# Reshaping a nanobody against a peptide chain release factor domain-containing protein

The target is a bacterial peptide chain release factor domain-containing protein.

Target sequence: MLEKLAHMERKYLELRDQMMDPDIISDNKRSIQISKDLSGLQTIYDLYQQYKQAHQLKKEAQEMIDTEKDFEMVDMAKEQLKESEARIQDLESKIKVALLPKDPNDEKNIYLEIRPAAGGNEAGLFAAELLRMYLGYAAKK

Starting nanobody, numbered sequentially along the chain: DVQLVESGGGLVQPGGSLRLSCAASESSIRLYNLAWYRQGPGEQRELVAVIWPNGKTAYADSVKGRFTISRDNAKNMVYLLMSNLRPEDTAVYYCNRLFARPWGQGTQVTVSS

Predicted structure:
Amino acid sequence: MLEKLAHMERKYLELRDQMMDPDIISDNKRSIQISKDLSGLQTIYDLYQQYKQAHQLKKEAQEMIDTEKDFEMVDMAKEQLKESEARIQDLESKIKVALLPKDPNDEKNIYLEIRPAAGGNEAGLFAAELLRMYLGYAAKK
Amino acid sequence: DVQLVESGGGLVQPGGSLRLSCAASESSIRLYNLAWYRQGPGEQRELVAVIWPNGKTAYADSVKGRFTISRDNAKNMVYLLMSNLRPEDTAVYYCNRLFARPWGQGTQVTVSS
Repeated sequence: MLEKLAHMERKYLELRDQMMDPDIISDNKRSIQISKDLSGLQTIYDLYQQYKQAHQLKKEAQEMIDTEKDFEMVDMAKEQLKESEARIQDLESKIKVALLPKDPNDEKNIYLEIRPAAGGNEAGLFAAELLRMYLGYAAKK
Repeated sequence: DVQLVESGGGLVQPGGSLRLSCAASESSIRLYNLAWYRQGPGEQRELVAVIWPNGKTAYADSVKGRFTISRDNAKNMVYLLMSNLRPEDTAVYYCNRLFARPWGQGTQVTVSS
């Protein structure tokens, strides 16, 4: 699941970066296709960003519980921890649904084949940062 | 990824008030735990106040009742309203995501008669 989400995120970011290219923006046929592809990835991208953020908030809550002695700060961190854990479970369920084919006909029309990007895109800058996050997350599992 | 810049520091008399501001470079700070820290002369940096995404707040005992952290997600701003200031509040104040690095330049607050 996480590997597929990371791949779809990379694809989304690559397409978004292409929309910043003046040559692509001026090409109506190309820009329309990229906009359609972005729309097809939008829900998964948004859910994955929320998922990563919920995990970050959980991590920060746990660190505050472990390191702070102020009773009010620890008590609020315990509340945040519970909220973050519940949010993570909710997001995992929504992500699983969003990754499933909903209809065989819709699958044929909506299921985008994820192809390797052509060489020379800027995804490399983001890939290093995403790999670091992915390796840290995967190590905990 | 999110850069935060502090401002609003200055010289103030004991018992006075001051509002610090923190401007974010990103459009969406609403999901972050945001914090103010301070470091007095020769002291270690300490956590002063935290604001969570749900709007709840917590404060160090030394400032409880005198300081108020707030956020304006529409303007990407975090504030620290300081009242009834004391000489021991003299410090460089920093705004950041909770536990994040690196630190900005901070803003100097000096409480002196």

All structures and outcomes here are computed predictions, and none has been confirmed by experiment.

## 1. Leu98→Phe

Leu98→Phe in the binder's CDR3 is predicted to impair binding. The leucine rests against the target's Glu60 and Met64, whereas the phenylalanine variant cannot be placed reliably. A rigid ring may fit this spot less well than a smaller, branched chain. The starting design remains the incumbent.

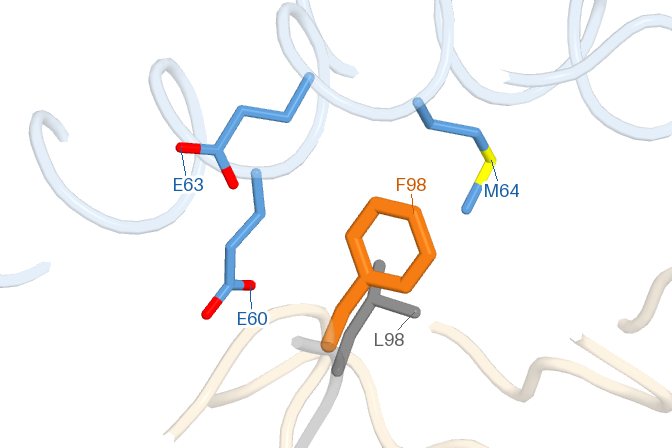
Leu98→Phe beside target Glu60, Glu63 and Met64, with the old side chain gray, the new one orange and target residues blue. Dashes in these pictures mark polar contacts in a single prediction; a bond that most other predictions lack is treated as absent in the text.

## 2. Tyr59→Arg

With Tyr59→Arg in CDR2, the binder is predicted to hold the target much more tightly. The tyrosine only grazes the target's Asp70, Glu72 and Met73. Arginine forms a salt bridge with Glu72 and also hydrogen-bonds to it through the backbone.

Nearby, binder Ala58 gains contact with target Met76, and binder Asp61 meets target Asp70 and hydrogen-bonds to the Phe71 backbone. Some contacts go, including the salt bridge from binder Lys64 to Asp70. A positive charge suits this acidic patch, but with so much shifting, the gain may owe as much to shedding the ring. This design becomes the incumbent.

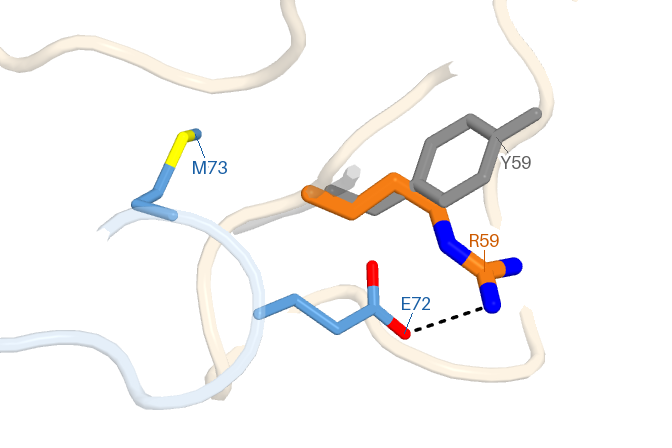
Tyr59→Arg with target Glu72 and Met73.

## 3. Asn33→Ile

Modelled binding strength for the Asn33→Ile variant is far below the incumbent's. In CDR1, Asn33 hydrogen-bonds to the target's Glu60, and without it no dependable arrangement emerges. Isoleucine presumably puts a branched hydrocarbon where the carboxylate had a polar partner. Asn33 stays.

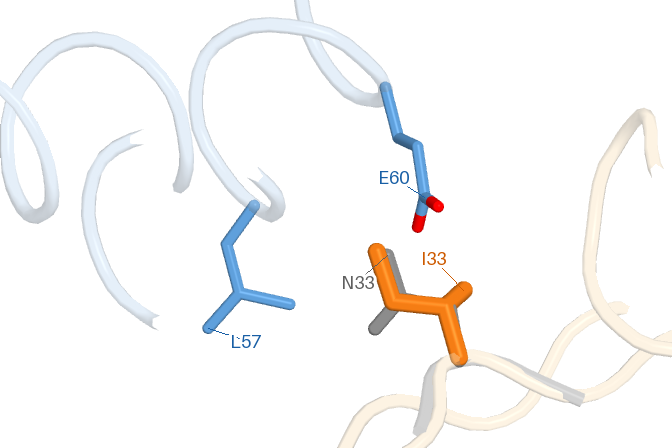
Asn33→Ile laid onto the earlier design's pose, with target Leu57 and Glu60.

## 4. Asn33→Lys

After Asn33→Lys, the predicted interface is much less stable. Lysine might seem a natural partner for target Glu60, yet the asparagine's hydrogen bond gives way to an uncertain pose. I suspect the chain is too long for the space, whatever its charge. The swap is dropped.

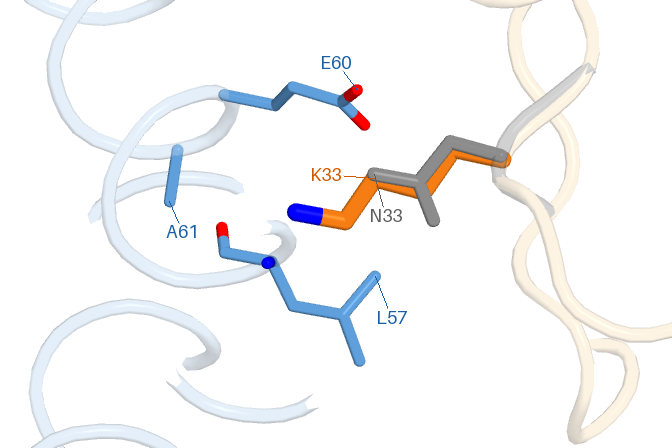
Asn33→Lys laid onto the earlier design's pose, with target Leu57, Glu60 and Ala61.

## 5. Leu31→Thr + Arg59→Tyr

Leu31→Thr + Arg59→Tyr is expected to impair binding severely. In the incumbent, CDR1's Leu31 lies against target Gln53 and makes a backbone hydrogen bond to it, while Arg59 engages target Glu72. The variant has no trustworthy placement. Restoring tyrosine undoes a large gain by itself, so we learn little about threonine. Neither swap is kept.

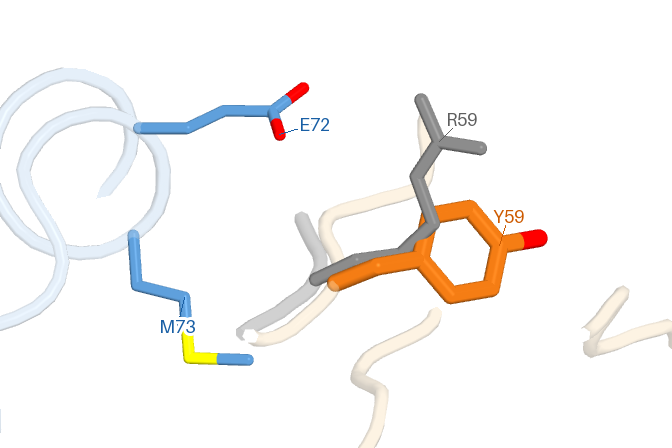
Arg59→Tyr with target Glu72 and Met73.

## 6. Leu98→Arg

With Leu98→Arg, the binder is predicted to grip less tightly. The incumbent's leucine leans on target Met64. Arginine gives that up, lies against Glu60 and reaches Glu68 for a salt bridge. Apparently the new charge pair does not repay the lost hydrophobic contact, and leucine stays.

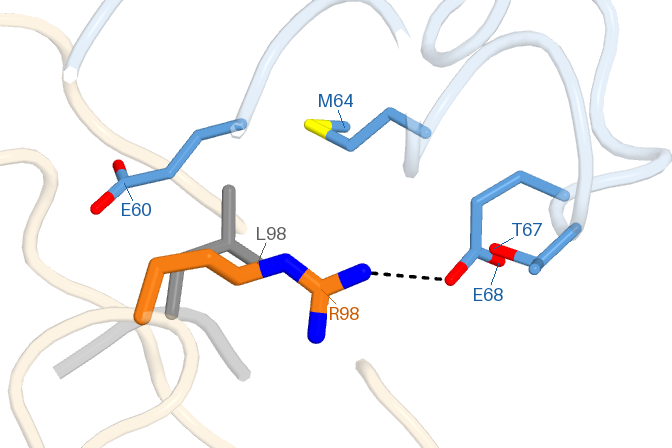
Leu98→Arg with target Glu60, Met64, Thr67 and Glu68.

## 7. Val50→Ala + Phe99→Trp

Computed binding strength for Val50→Ala + Phe99→Trp falls far short of the incumbent's. Val50 in CDR2 and Phe99 in CDR3 both touch target Met64, and the phenylalanine also covers Glu60 and Glu63. The variant finds no convincing position. Alanine could leave a gap, or tryptophan could crowd the helix, but the paired swaps cannot be separated. Both are discarded.

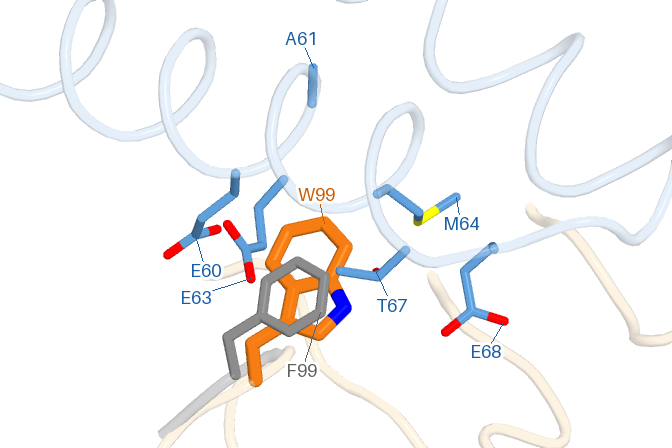
Phe99→Trp laid onto the earlier design's pose, with target Glu60, Glu63, Met64 and Glu68 among the residues drawn.

## 8. Asn33→Arg + Leu98→Ile

The modelled interface after Asn33→Arg + Leu98→Ile is far less stable. The swaps replace the residues that hydrogen-bond to target Glu60 and nestle against Met64, and the resulting complex is too uncertain to read. Arginine may share lysine's difficulty at position 33, though isoleucine could also contribute. The incumbent stands.

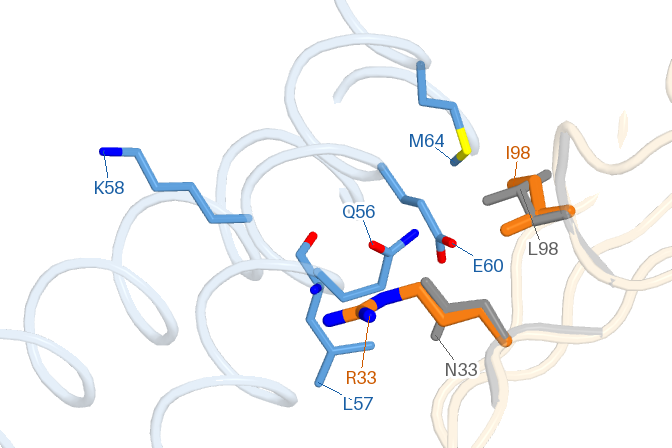
Asn33→Arg + Leu98→Ile laid onto the earlier design's pose, near target Leu57, Glu60 and Met64.

## 9. Asn33→Gly

Asn33→Gly is predicted to weaken binding. Glycine loses the hydrogen bond to target Glu60 and merely brushes that residue and Leu57. Binder Trp52 picks up contacts with target Glu60 and Ala61, and binder Asn54 bonds to Glu83, while binder Asp61 releases the Phe71 backbone. The loss is milder than with isoleucine or lysine, which suggests that a vacancy is easier to tolerate than an ill-fitting side chain. Asparagine is retained.

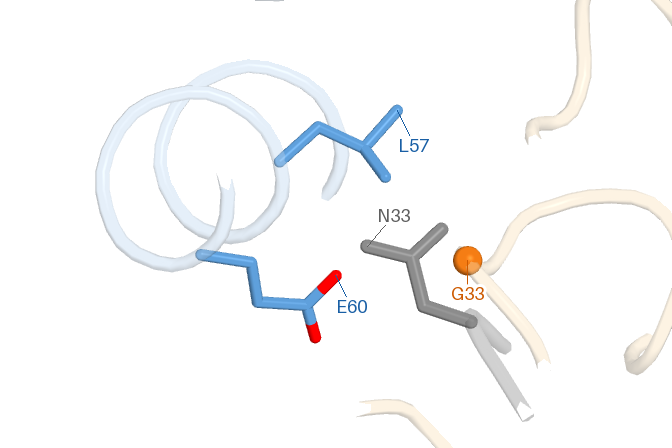
Asn33→Gly with target Leu57 and Glu60.

## 10. Leu98→Trp

With Leu98→Trp, the binder is expected to bind much less tightly. Locally things look reasonable, since tryptophan keeps the contact with target Met64 and adds Glu60. Farther away, binder Arg59 loses its bonds to Glu72 and Ala58 leaves Met76, although other contacts form, including a hydrogen bond from binder Trp52 to Gln80. The bulky ring may shift how the whole nanobody sits. The swap is dropped.

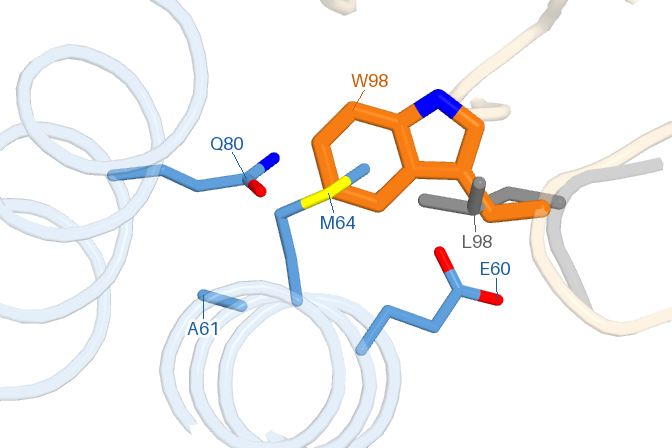
Leu98→Trp with target Glu60, Ala61, Met64 and Gln80.

## 11. Arg59→Met

Predicted binding strength for Arg59→Met is about level with the incumbent's. Methionine gives up arginine's bonds to target Glu72 and only skims Asp70, Glu72 and Met73. However, binder Lys64 now forms a salt bridge to Glu72, and binder Trp52 bonds to Gln80, perhaps compensating.

So a charge at position 59 looks dispensable. What arginine and methionine share, and tyrosine lacks, is a slender, flexible chain. With nothing gained, Arg59 stays.

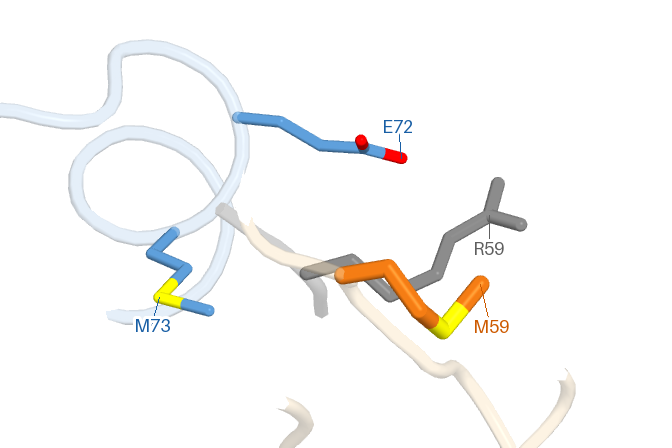
Arg59→Met with target Glu72 and Met73.

## 12. Phe99→Tyr

After Phe99→Tyr, the computed interface is more stable. The ring still covers target Glu60, Glu63 and Met64, and the residue now hydrogen-bonds to Glu68. Binder Leu98 also regains contact with Glu60. The added hydroxyl probably helps by reaching a polar partner without disturbing the ring's fit. This design is the new incumbent.

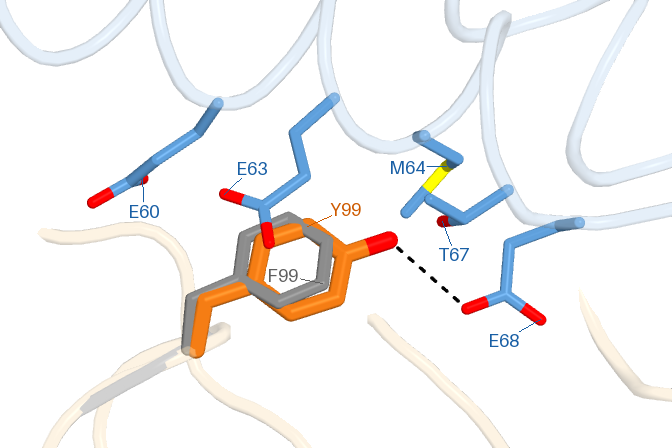
Phe99→Tyr, the old binder laid onto the new pose, with target Glu60, Glu63, Met64, Thr67 and Glu68.

## 13. Asn54→Asp + Thr57→Ala

Asn54→Asp + Thr57→Ala makes essentially no difference to predicted binding. Both CDR2 positions are peripheral. Asn54 hardly meets target Gln80 and Glu83, and aspartate brings a negative charge close to Glu83, with no evident net cost. Binder position 57 only grazes Met76 with either side chain. The pair is not carried forward.

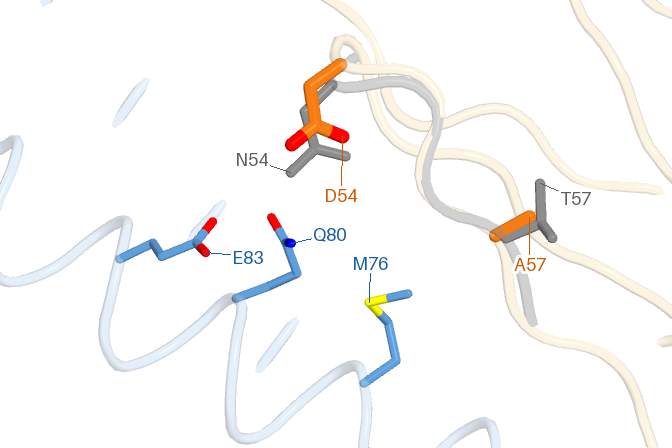
Asn54→Asp + Thr57→Ala with target Met76, Gln80 and Glu83.

## 14. Asn33→Ile + Leu98→Phe

With Asn33→Ile + Leu98→Phe, the binder is predicted to bind far less tightly. The incumbent uses Asn33 to hydrogen-bond to target Glu60 and Leu98 to cover Glu60 and Met64, while the variant cannot be positioned with any certainty. Each swap was unfavorable alone, and combining them alongside Tyr99 brings no rescue. Neither is kept.

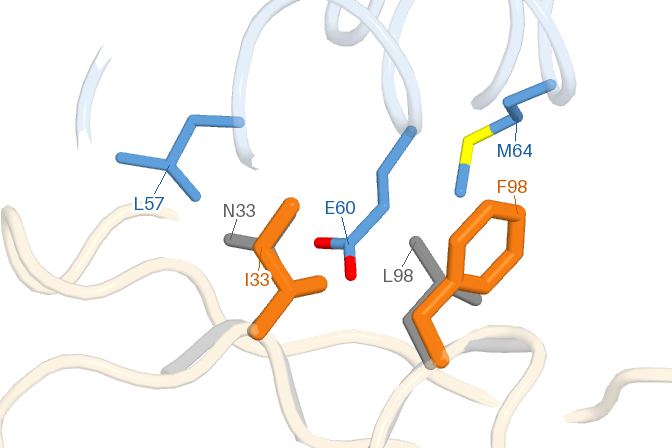
Asn33→Ile + Leu98→Phe with target Leu57, Glu60 and Met64.

## 15. Pro53→Val + Asn54→Asp

Modelled binding strength for Pro53→Val + Asn54→Asp is higher than the incumbent's. In CDR2, valine sits against target Leu57, as proline did. Where asparagine made only glancing contact, Asp54 now hydrogen-bonds to Gln80, despite remaining near the like-charged Glu83.

Aspartate made no such bond in design 13, so replacing proline may let the loop present it better. Valine was never tried alone, however, and the credit belongs to the pair. Both swaps are kept.

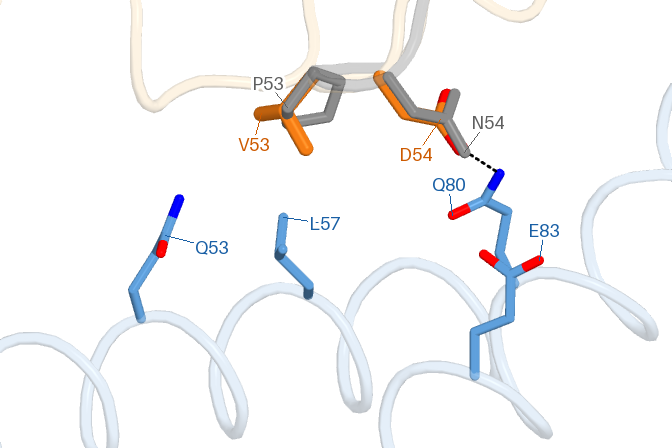
Pro53→Val + Asn54→Asp with target Gln53, Leu57, Gln80 and Glu83.

## What this target wants from a binder

The best design is design 15, carrying Pro53→Val + Asn54→Asp + Tyr59→Arg + Phe99→Tyr. It has a confidently modelled interface and is predicted to bind far better than the starting nanobody.

Final sequence: DVQLVESGGGLVQPGGSLRLSCAASESSIRLYNLAWYRQGPGEQRELVAVIWVDGKTARADSVKGRFTISRDNAKNMVYLLMSNLRPEDTAVYYCNRLYARPWGQGTQVTVSS

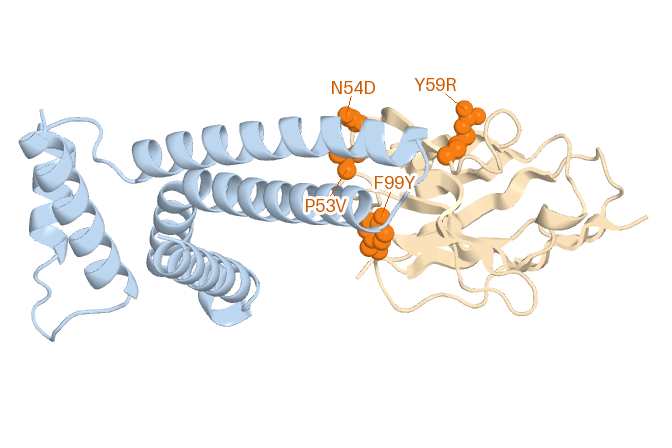
The final complex, target pale blue and binder pale orange, with side chains that differ from the start as orange spheres.

The predictions favor a close hydrophobic fit around the target's methionines, edged with polar partners for its acidic residues. Binder Val50, Trp52, Leu98 and Tyr99 surround Met64, while Leu47, Trp52 and Ala58 between them cover Met73 and Met76, though several of these positions were never varied.

At binder position 33, they favor a compact hydrogen-bonding asparagine facing target Glu60. Position 98 does best with leucine, and position 99 with tyrosine, whose hydroxyl can reach Glu68. Position 59 prefers a long, flexible chain near Glu72, arginine or methionine, over tyrosine. Val53 and Asp54 are favored together, meeting target Leu57 and Gln80.

They disfavor bulkier side chains or glycine at position 33, and aromatic rings or arginine at 98. Although the target surface is acidic, adding positive charge is no general recipe: in these models, fit appears to matter more.